User: What surface does this minibinder cover on its target, a helix-turn-helix protein from Actinomycetes?

Target: MTERIRPEVAVAVGRRIRALRSEAGLSVAQLGEASDVSRRMLTQIELGQANPSLGTVDRIASALGTTFAALVGLTGDGTAGSVGPVGSPHPPEGSPEGSPEGSPDGVLVWSTPAGSWGRLLTAVETDRHAVEMWRWHFVAGDSYRTSPDAGTPDTMVHVLRGRLRVRPVTEGVPVVEVQEPGTTRITDRSAYHLGAASAEADCMFVVMVPRGV

Starting binder: MEFKSYRARIQYKLLKILLRQAAKKDPRVAEFLKRPEYEELLEQFLRGELDPYEVVAAVKERA

The two are predicted to dock like this:
């Protein structure tokens, strides 16, 4: 299972990355040096020819003085989330008939053929963090791997339906399963996999992404 | 300088790249980077009080 972002999000993000890099006066080589992303990969990302992970995009965003949420137009600072061709969110297929145009249902960032998905609903920035609200839906058999940065605060999780499984990559750290209605904190600072311990699991996450040193 | 956070490490690398660019364009910046006044700005950056672009702007203004 892959943690790669959806192609349409990747294309929109790539165009925004190129614009911000040019505004900052950075070459592709310099941005790659700062972000630990090879020049080749970064060129492909900017052209929309790569399908990077969210973690890769986070590193590039940090090197540009921005966040993933801002790149996709969800921070509400007046630059994105307004009328703009890049980063405009689209609802999942099958949106209810009659939904108001422009309903703020966030950005569909990740999905699988089996019907799992991850959606960044909204975010705000503080002086130290981008605070992100996510909704995740897992179908059994799918998983999403994530690797939080060192010093990332605990992620808050609320399970709306089913049973969520949080499986740490680190050997000896126990699996946590949370049944609806349930709330927990993910305190593990290492990589972990999210998935369903039931036929489906539906949950909300609040993630605090450090903005700097 | 070592950071456990990859975001912090990236920010420090960005700062160094931007300062090198500025110093190449203006020798007064290159000389300012040797002064204690720059160390004060670097400490503010390390405390999270300034981002890399704010450090560079302050250096250019004071150089």
């Amino acid at each position: 299972m892959t943690e790669r972002i959806r192609p349409e999000v990747a294309v929109a993000v790539g165009r925004r990355i190129r614009a911000l890099r040019s505004e900052a006066g950075l070459s592709v080589a310099q941005l790659g040096e700062a972000s630990d992303v090879s020049r080749r990969m970064l060129t492909q990302i900017e052209l929309g020819q790569a399908n990077p992970s969210l973690g890769t995009v986070d590193r590039i965003a940090s090197a540009l003085g921005t966040t993933f949420a801002a790149l996709v137009g969800l921070t509400g600072d007046g630059t994105a989330g307004s009328v703009g061709p890049v980063g405009s969110p689209h609802p999942p297929e099958g949106s209810p008939e009659g939904s108001p145009e422009g309903s703020p249902d966030g950005v569909l960032v990740w999905s699988t053929p089996a019907g799992s998905w991850g959606r960044l609903l909204t975010a705000v920035e503080t002086d130290r963090h981008a605070v992100e609200m996510w909704r995740w839906h897992f179908v059994a058999g799918d998983s999403y791997r994530t690797s939080p940065d060192a010093g990332t605060p605990d992620t808050m999780v609320h399970v709306l339906r089913g049973r969520l499984r949080v499986r740490p990559v680190t050997e000896g750290v126990p699996v946590v399963e949370v049944q609806e209605p349930g709330t927990t904190r993910i305190t593990d600072r290492s990589a972990y996999h999210l998935g369903a311990a039931s036929a489906e699991a539906d949950c909300m996450f609040v993630v605090m992404v450090p903005r700097g040193v | 300088m070592e950071f456990k956070s990859y975001r912090a490490r990236i920010q420090y690398k960005l700062l160094k790249i931007l300062l090198r660019q500025a110093a190449k364009k203006d020798p007064r910046v290159a000389e300012f980077l040797k002064r204690p006044e720059y160390e004060e700005l670097l400490e503010q950056f390390l405390r999270g009080e300034l981002d890399p672009y704010e450090v560079v702007a302050a250096v250019k203004e004071r150089a």

Advisor: It covers a mostly helical patch, target residues G25 to D36 and D58 to A63, along with D149 and the tail around V213. The binder's first helix makes most of the contacts. Nothing here is measured: the structures and binding effects alike come from prediction. Each mutant is compared with the reference, the best design so far.

User: Binder S5, in the loop before the first helix, hydrogen-bonds to target D149. Does S5Q improve binding?

Advisor: No, it is predicted to bind far worse. Glutamine finds no steady contact, and binder R9 loses its salt bridge to target D36. Serine's short reach probably suits the approach to D149. Serine stays.

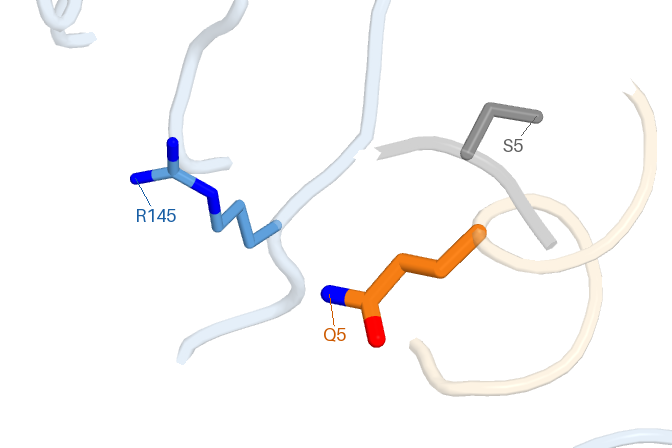
S5Q near target R145, with the old binder laid onto the new pose; old side chains are gray, new ones orange and target residues blue. Dashes in these pictures mark polar contacts in a single prediction; the text follows the consensus of the predictions, so the two can differ.

User: I10, in the binder's first helix, rests against target A34, S35, R59, S62 and A63. Would I10A bind any differently?

Advisor: Yes, far more strongly in the prediction. Alanine touches only target S62 and A63, but binder S5, Y6 and R7 gain contacts with target A150, D58 and the P210 backbone, respectively, while binder I17 loses target A34. The branched isoleucine may have kept the helix from settling. This mutant becomes the reference.

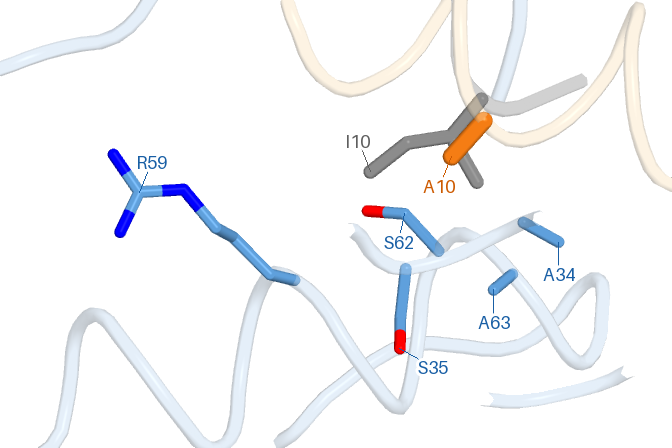
I10A with target A34, S35, R59, S62 and A63.

User: Binder R7 pairs with target D58 and reaches S62, T66, D149 and P210 to G212. Binder L14, on the same helix, touches target L26 and L64. Does R7E with L14R tend to improve or spoil binding?

Advisor: It tends to spoil predicted binding, severely, and no reliable bound arrangement emerges. Glutamate would face acidic target residues, and arginine would bring charge into a hydrophobic patch. Either could be responsible, and neither is kept.

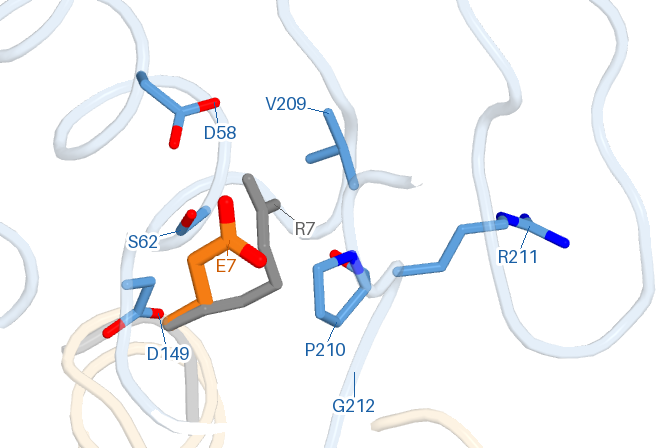
R7E, laid onto the reference pose, with target D58, S62, D149 and V209 to G212.

User: F45, in the binder's third helix, lies against target V213. Does F45Y make it bind better?

Advisor: No, predicted binding stays about the same. Tyrosine meets the same valine, so the ring apparently does the work and the hydroxyl adds little. The reference keeps phenylalanine.

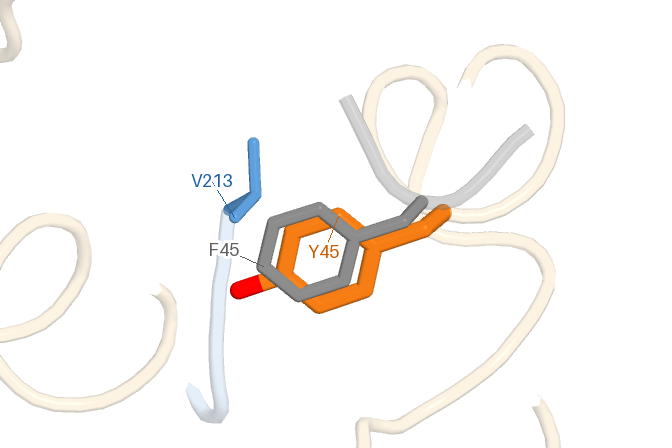
F45Y with target V213.

User: Binder Y6, early in the first helix, hydrogen-bonds to target D58 and lies along R59 and D149. L14 still touches target L26 and L64. Would Y6K with L14I change binding?

Advisor: Essentially not, by the prediction. Lysine gives up target D58 but keeps R59 and the backbone hydrogen bond to D149. Isoleucine meets target L26, A34 and A63, and binder L18 and Y53 pick up contacts. Both mutations seem tolerable, though a gain could be masking a loss. Neither carries forward.

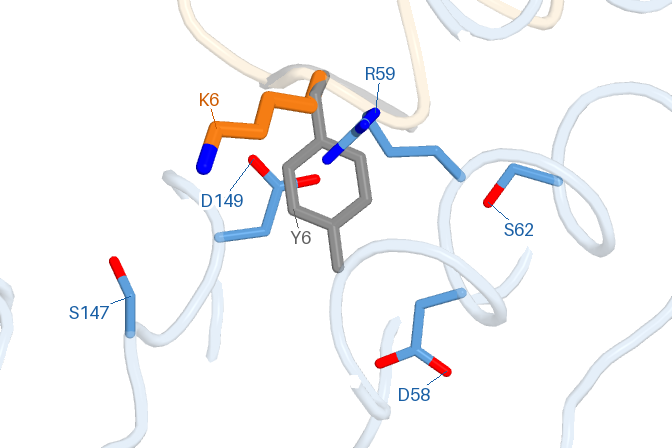
Y6K with target D58, R59, S62, S147 and D149.

User: In the binder's first helix, Q11 hydrogen-bonds to the backbone of target R211, and I17 leans on target Q30. Which way does Q11S with I17S tend to push binding?

Advisor: Sharply down in the prediction, which cannot place the binder with confidence. Serine may be too short to replace either contact, and two serines could weaken the helix. Their effects cannot be separated, and both are dropped.

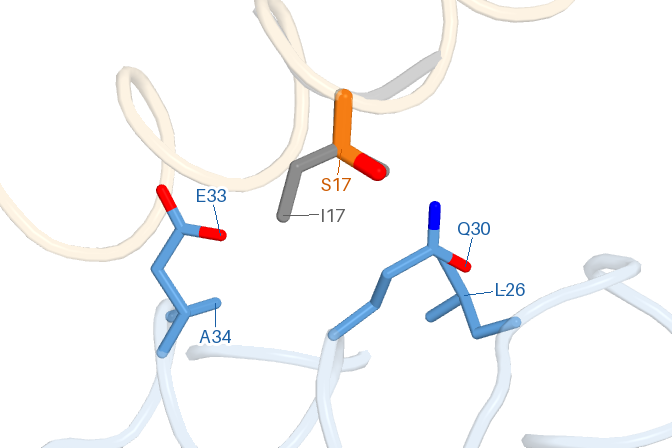
I17S, laid onto the reference pose, with target L26, Q30, E33 and A34.

User: With binder L14 on target L26 and L64, and binder I17 on target Q30, does L14Q with I17V bind better?

Advisor: No, it is predicted to bind far worse, with no dependable pose. A polar amide between leucines is a plausible cause, but the shorter valine may contribute. The reference stands.

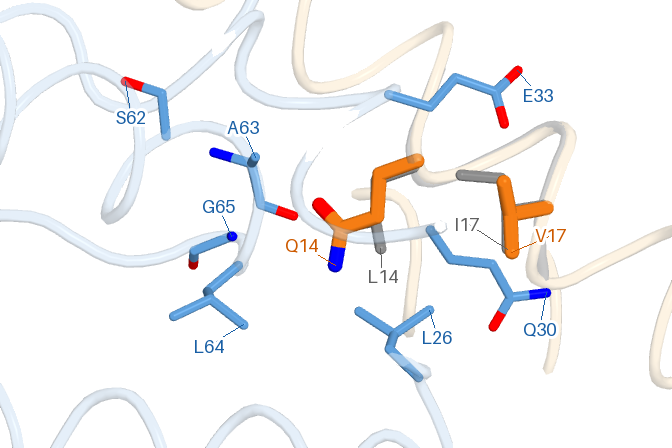
L14Q and I17V, laid onto the reference pose, with target L26, Q30, E33 and S62 to G65.

User: Late in the binder's first helix, Q21 hydrogen-bonds to target Q30 and the G25 backbone, while K24 has no lasting target contact. Would Q21N with K24E bind differently?

Advisor: Yes, it is predicted to bind more strongly. Asparagine keeps only the bond to target Q30, and glutamate makes no steady contact. The contacts do not explain the gain, so neither mutation can take the credit alone. Both enter the reference.

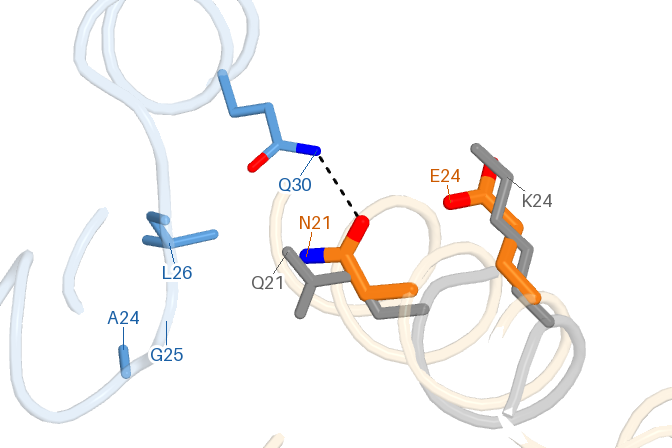
Q21N and K24E with target A24, G25, L26 and Q30.

User: Back to binder Y6, which contacts target D58, R59 and D149. Does Y6H tend to help or hurt?

Advisor: It seems to do neither in the prediction. Histidine hydrogen-bonds to target R59 in place of D58, and binder R9 no longer sits close to the like-charged R59. The backbone bond to target D149 survives, as it does with lysine, and may matter more than the side chain. Tyrosine remains.

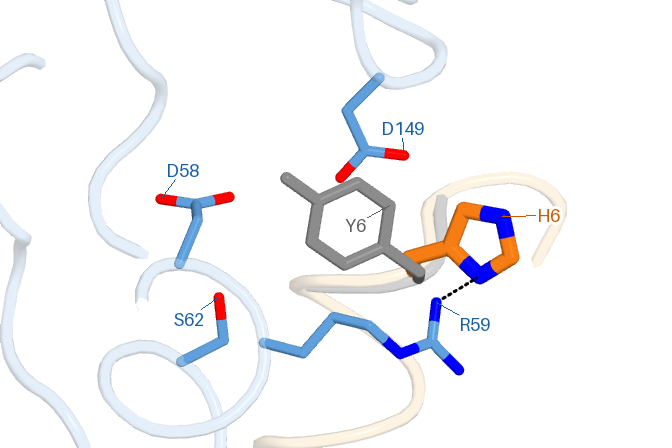
Y6H with target D58, R59, S62 and D149.

User: Binder R7 has its salt bridge to target D58, hydrogen bonds to S62 and the P210 backbone, and further contacts along the tail. Binder K13, on the same helix, touches target A34 and pairs with D36. Does R7K with K13H improve binding?

Advisor: No, predicted binding falls steeply. The binder takes a different pose, with K7 on target A24 and H13 on target G65. Lysine keeps the charge but may not reproduce arginine's spread of hydrogen bonds, and mostly neutral histidine is a poor partner for aspartate. Either could matter, and neither is retained.

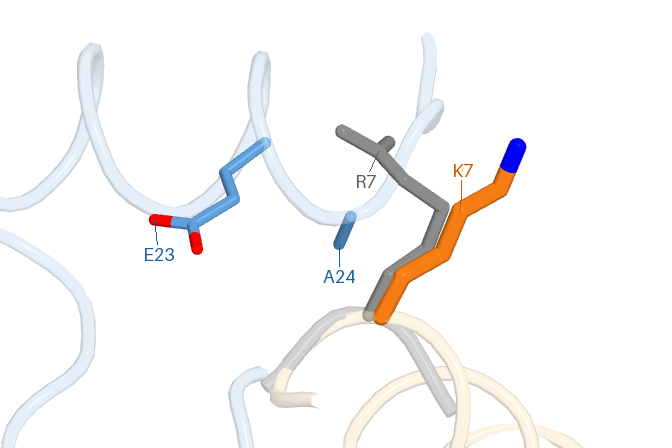
R7K with target E23 and A24, the old binder laid onto the new pose.

User: Binder L14 now sits against target L26, A63 and L64. Binder G48, in a loop, bonds through its backbone to target R128. Would L14D with G48W bind any differently?

Advisor: Yes, much more weakly by the prediction, which settles on no convincing complex. Burying aspartate is costly, and tryptophan may crowd or distort the loop. Every mutant with a polar residue at binder position 14 has fared badly so far, though always alongside another mutation. The reference is unchanged.

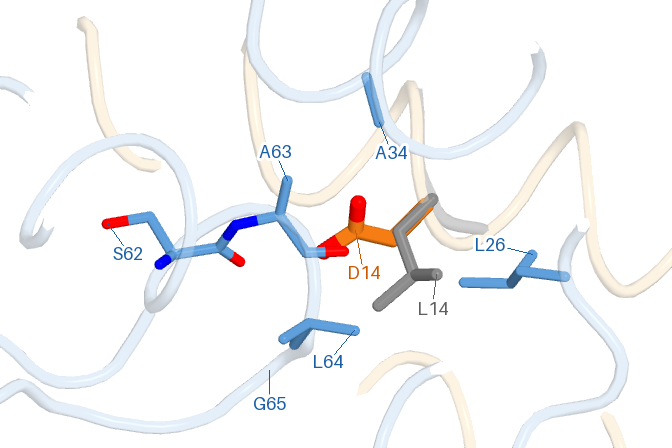
L14D, laid onto the reference pose, with target L26, A34 and S62 to G65.

User: L18, in the binder's first helix, only grazes target A24 and L26. Does L18A tend to improve or spoil binding?

Advisor: It tends to spoil predicted binding. Alanine has no steady contact, and binder L14 and Y53 both lose their packing on target L64, despite some new contacts near the start of the helix. Leucine probably supports the surrounding hydrophobic cluster, so it stays.

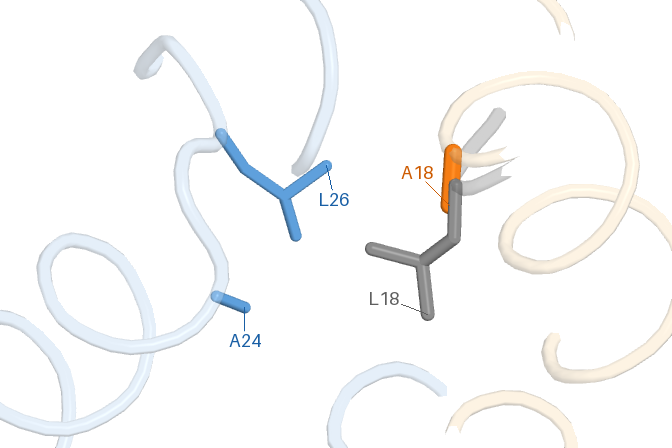
L18A with target A24 and L26.

User: Binder N21 hydrogen-bonds to target Q30. Does N21T make binding better?

Advisor: No, it is expected to bind worse. Threonine just brushes target Q30, binder Q11 switches backbone partners, and binder L14 and Y53 lose contacts with target L64. An amide, whether asparagine or glutamine, seems better able to reach Q30 and bond with it. Asparagine is kept.

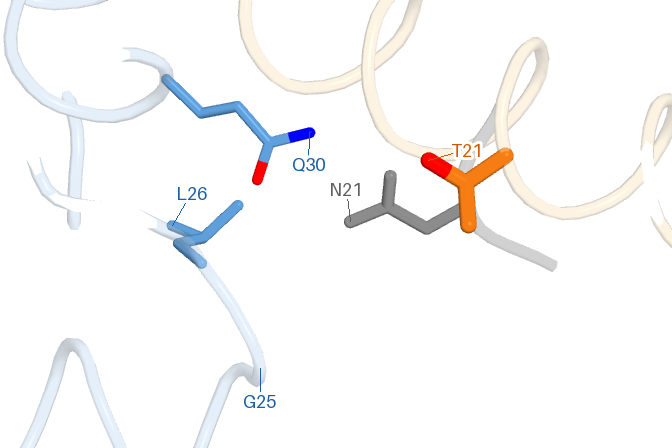
N21T with target G25, L26 and Q30.

User: Would L14V, at the binder position facing target L26, A63 and L64, alter binding?

Advisor: Yes, the predicted binding is weaker. Valine reaches only target A63, and binder Y6 shifts away from target D58. Since isoleucine still reaches L26 and appears tolerated, this site probably needs size as well as hydrophobicity. Leucine remains.

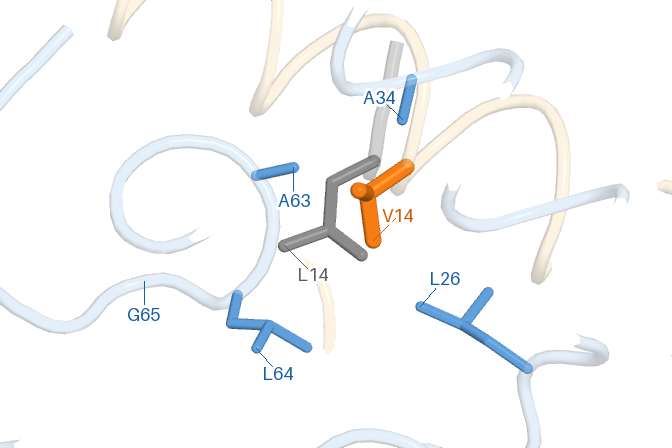
L14V with target L26, A34, A63, L64 and G65.

User: Binder A10 touches target S62 and A63. Does A10N tend to help or hurt?

Advisor: It tends to help predicted binding. Asparagine keeps both contacts and adds hydrogen bonds to target S62 and the R59 backbone, while binder R7 loses touch with target G212. The site apparently has room for a compact polar group that can bond to its walls, which isoleucine cannot do. This mutant becomes the reference.

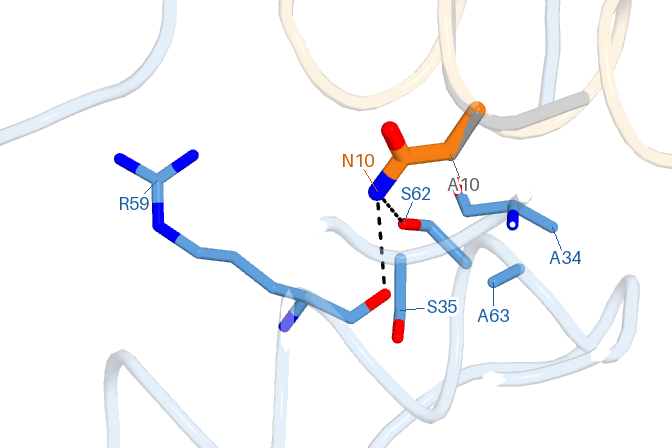
A10N with target A34, S35, R59, S62 and A63.

User: Which design comes out best overall?

Advisor: That last mutant, which carries I10N, Q21N and K24E relative to the start. It is predicted to bind far better than the starting binder, with a confidently modelled interface.

Final binder: MEFKSYRARNQYKLLKILLRNAAEKDPRVAEFLKRPEYEELLEQFLRGELDPYEVVAAVKERA

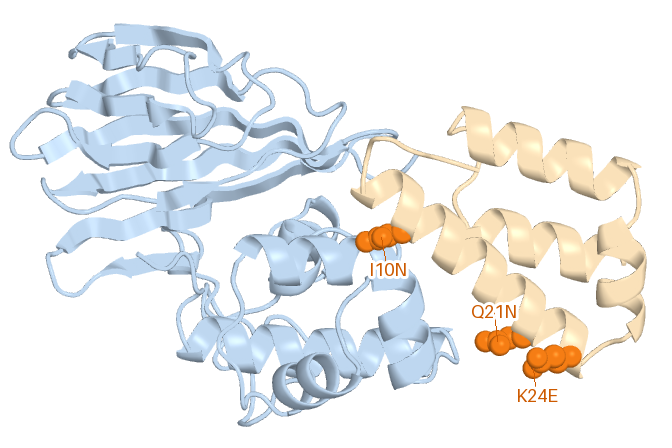
The final complex, with the target pale blue, the binder pale orange and side chains that differ from the start as orange spheres.

User: So what does this target want from a binder?

Advisor: The predictions favor an interface carried by the binder's first helix. At binder position 10, they favor asparagine bonding to target R59 and S62, then alanine, with isoleucine well behind. Binder position 14 suits leucine, or perhaps isoleucine, against the patch around target L26, supported by binder L18. They favor short binder S5 beside target D149 and an amide at binder position 21 for target Q30, with N21 and E24 improving predicted binding as a pair.

Binder R7, between target D58 and D149, looks worth keeping, as do Q11, K13, I17 and G48, though these were only mutated in pairs. Binder position 6 is more forgiving, and position 45 accepts phenylalanine or tyrosine. The predictions argue against glutamine at binder position 5, threonine at 21, smaller side chains at 14 or 18 and, less certainly, polar or charged residues at 14.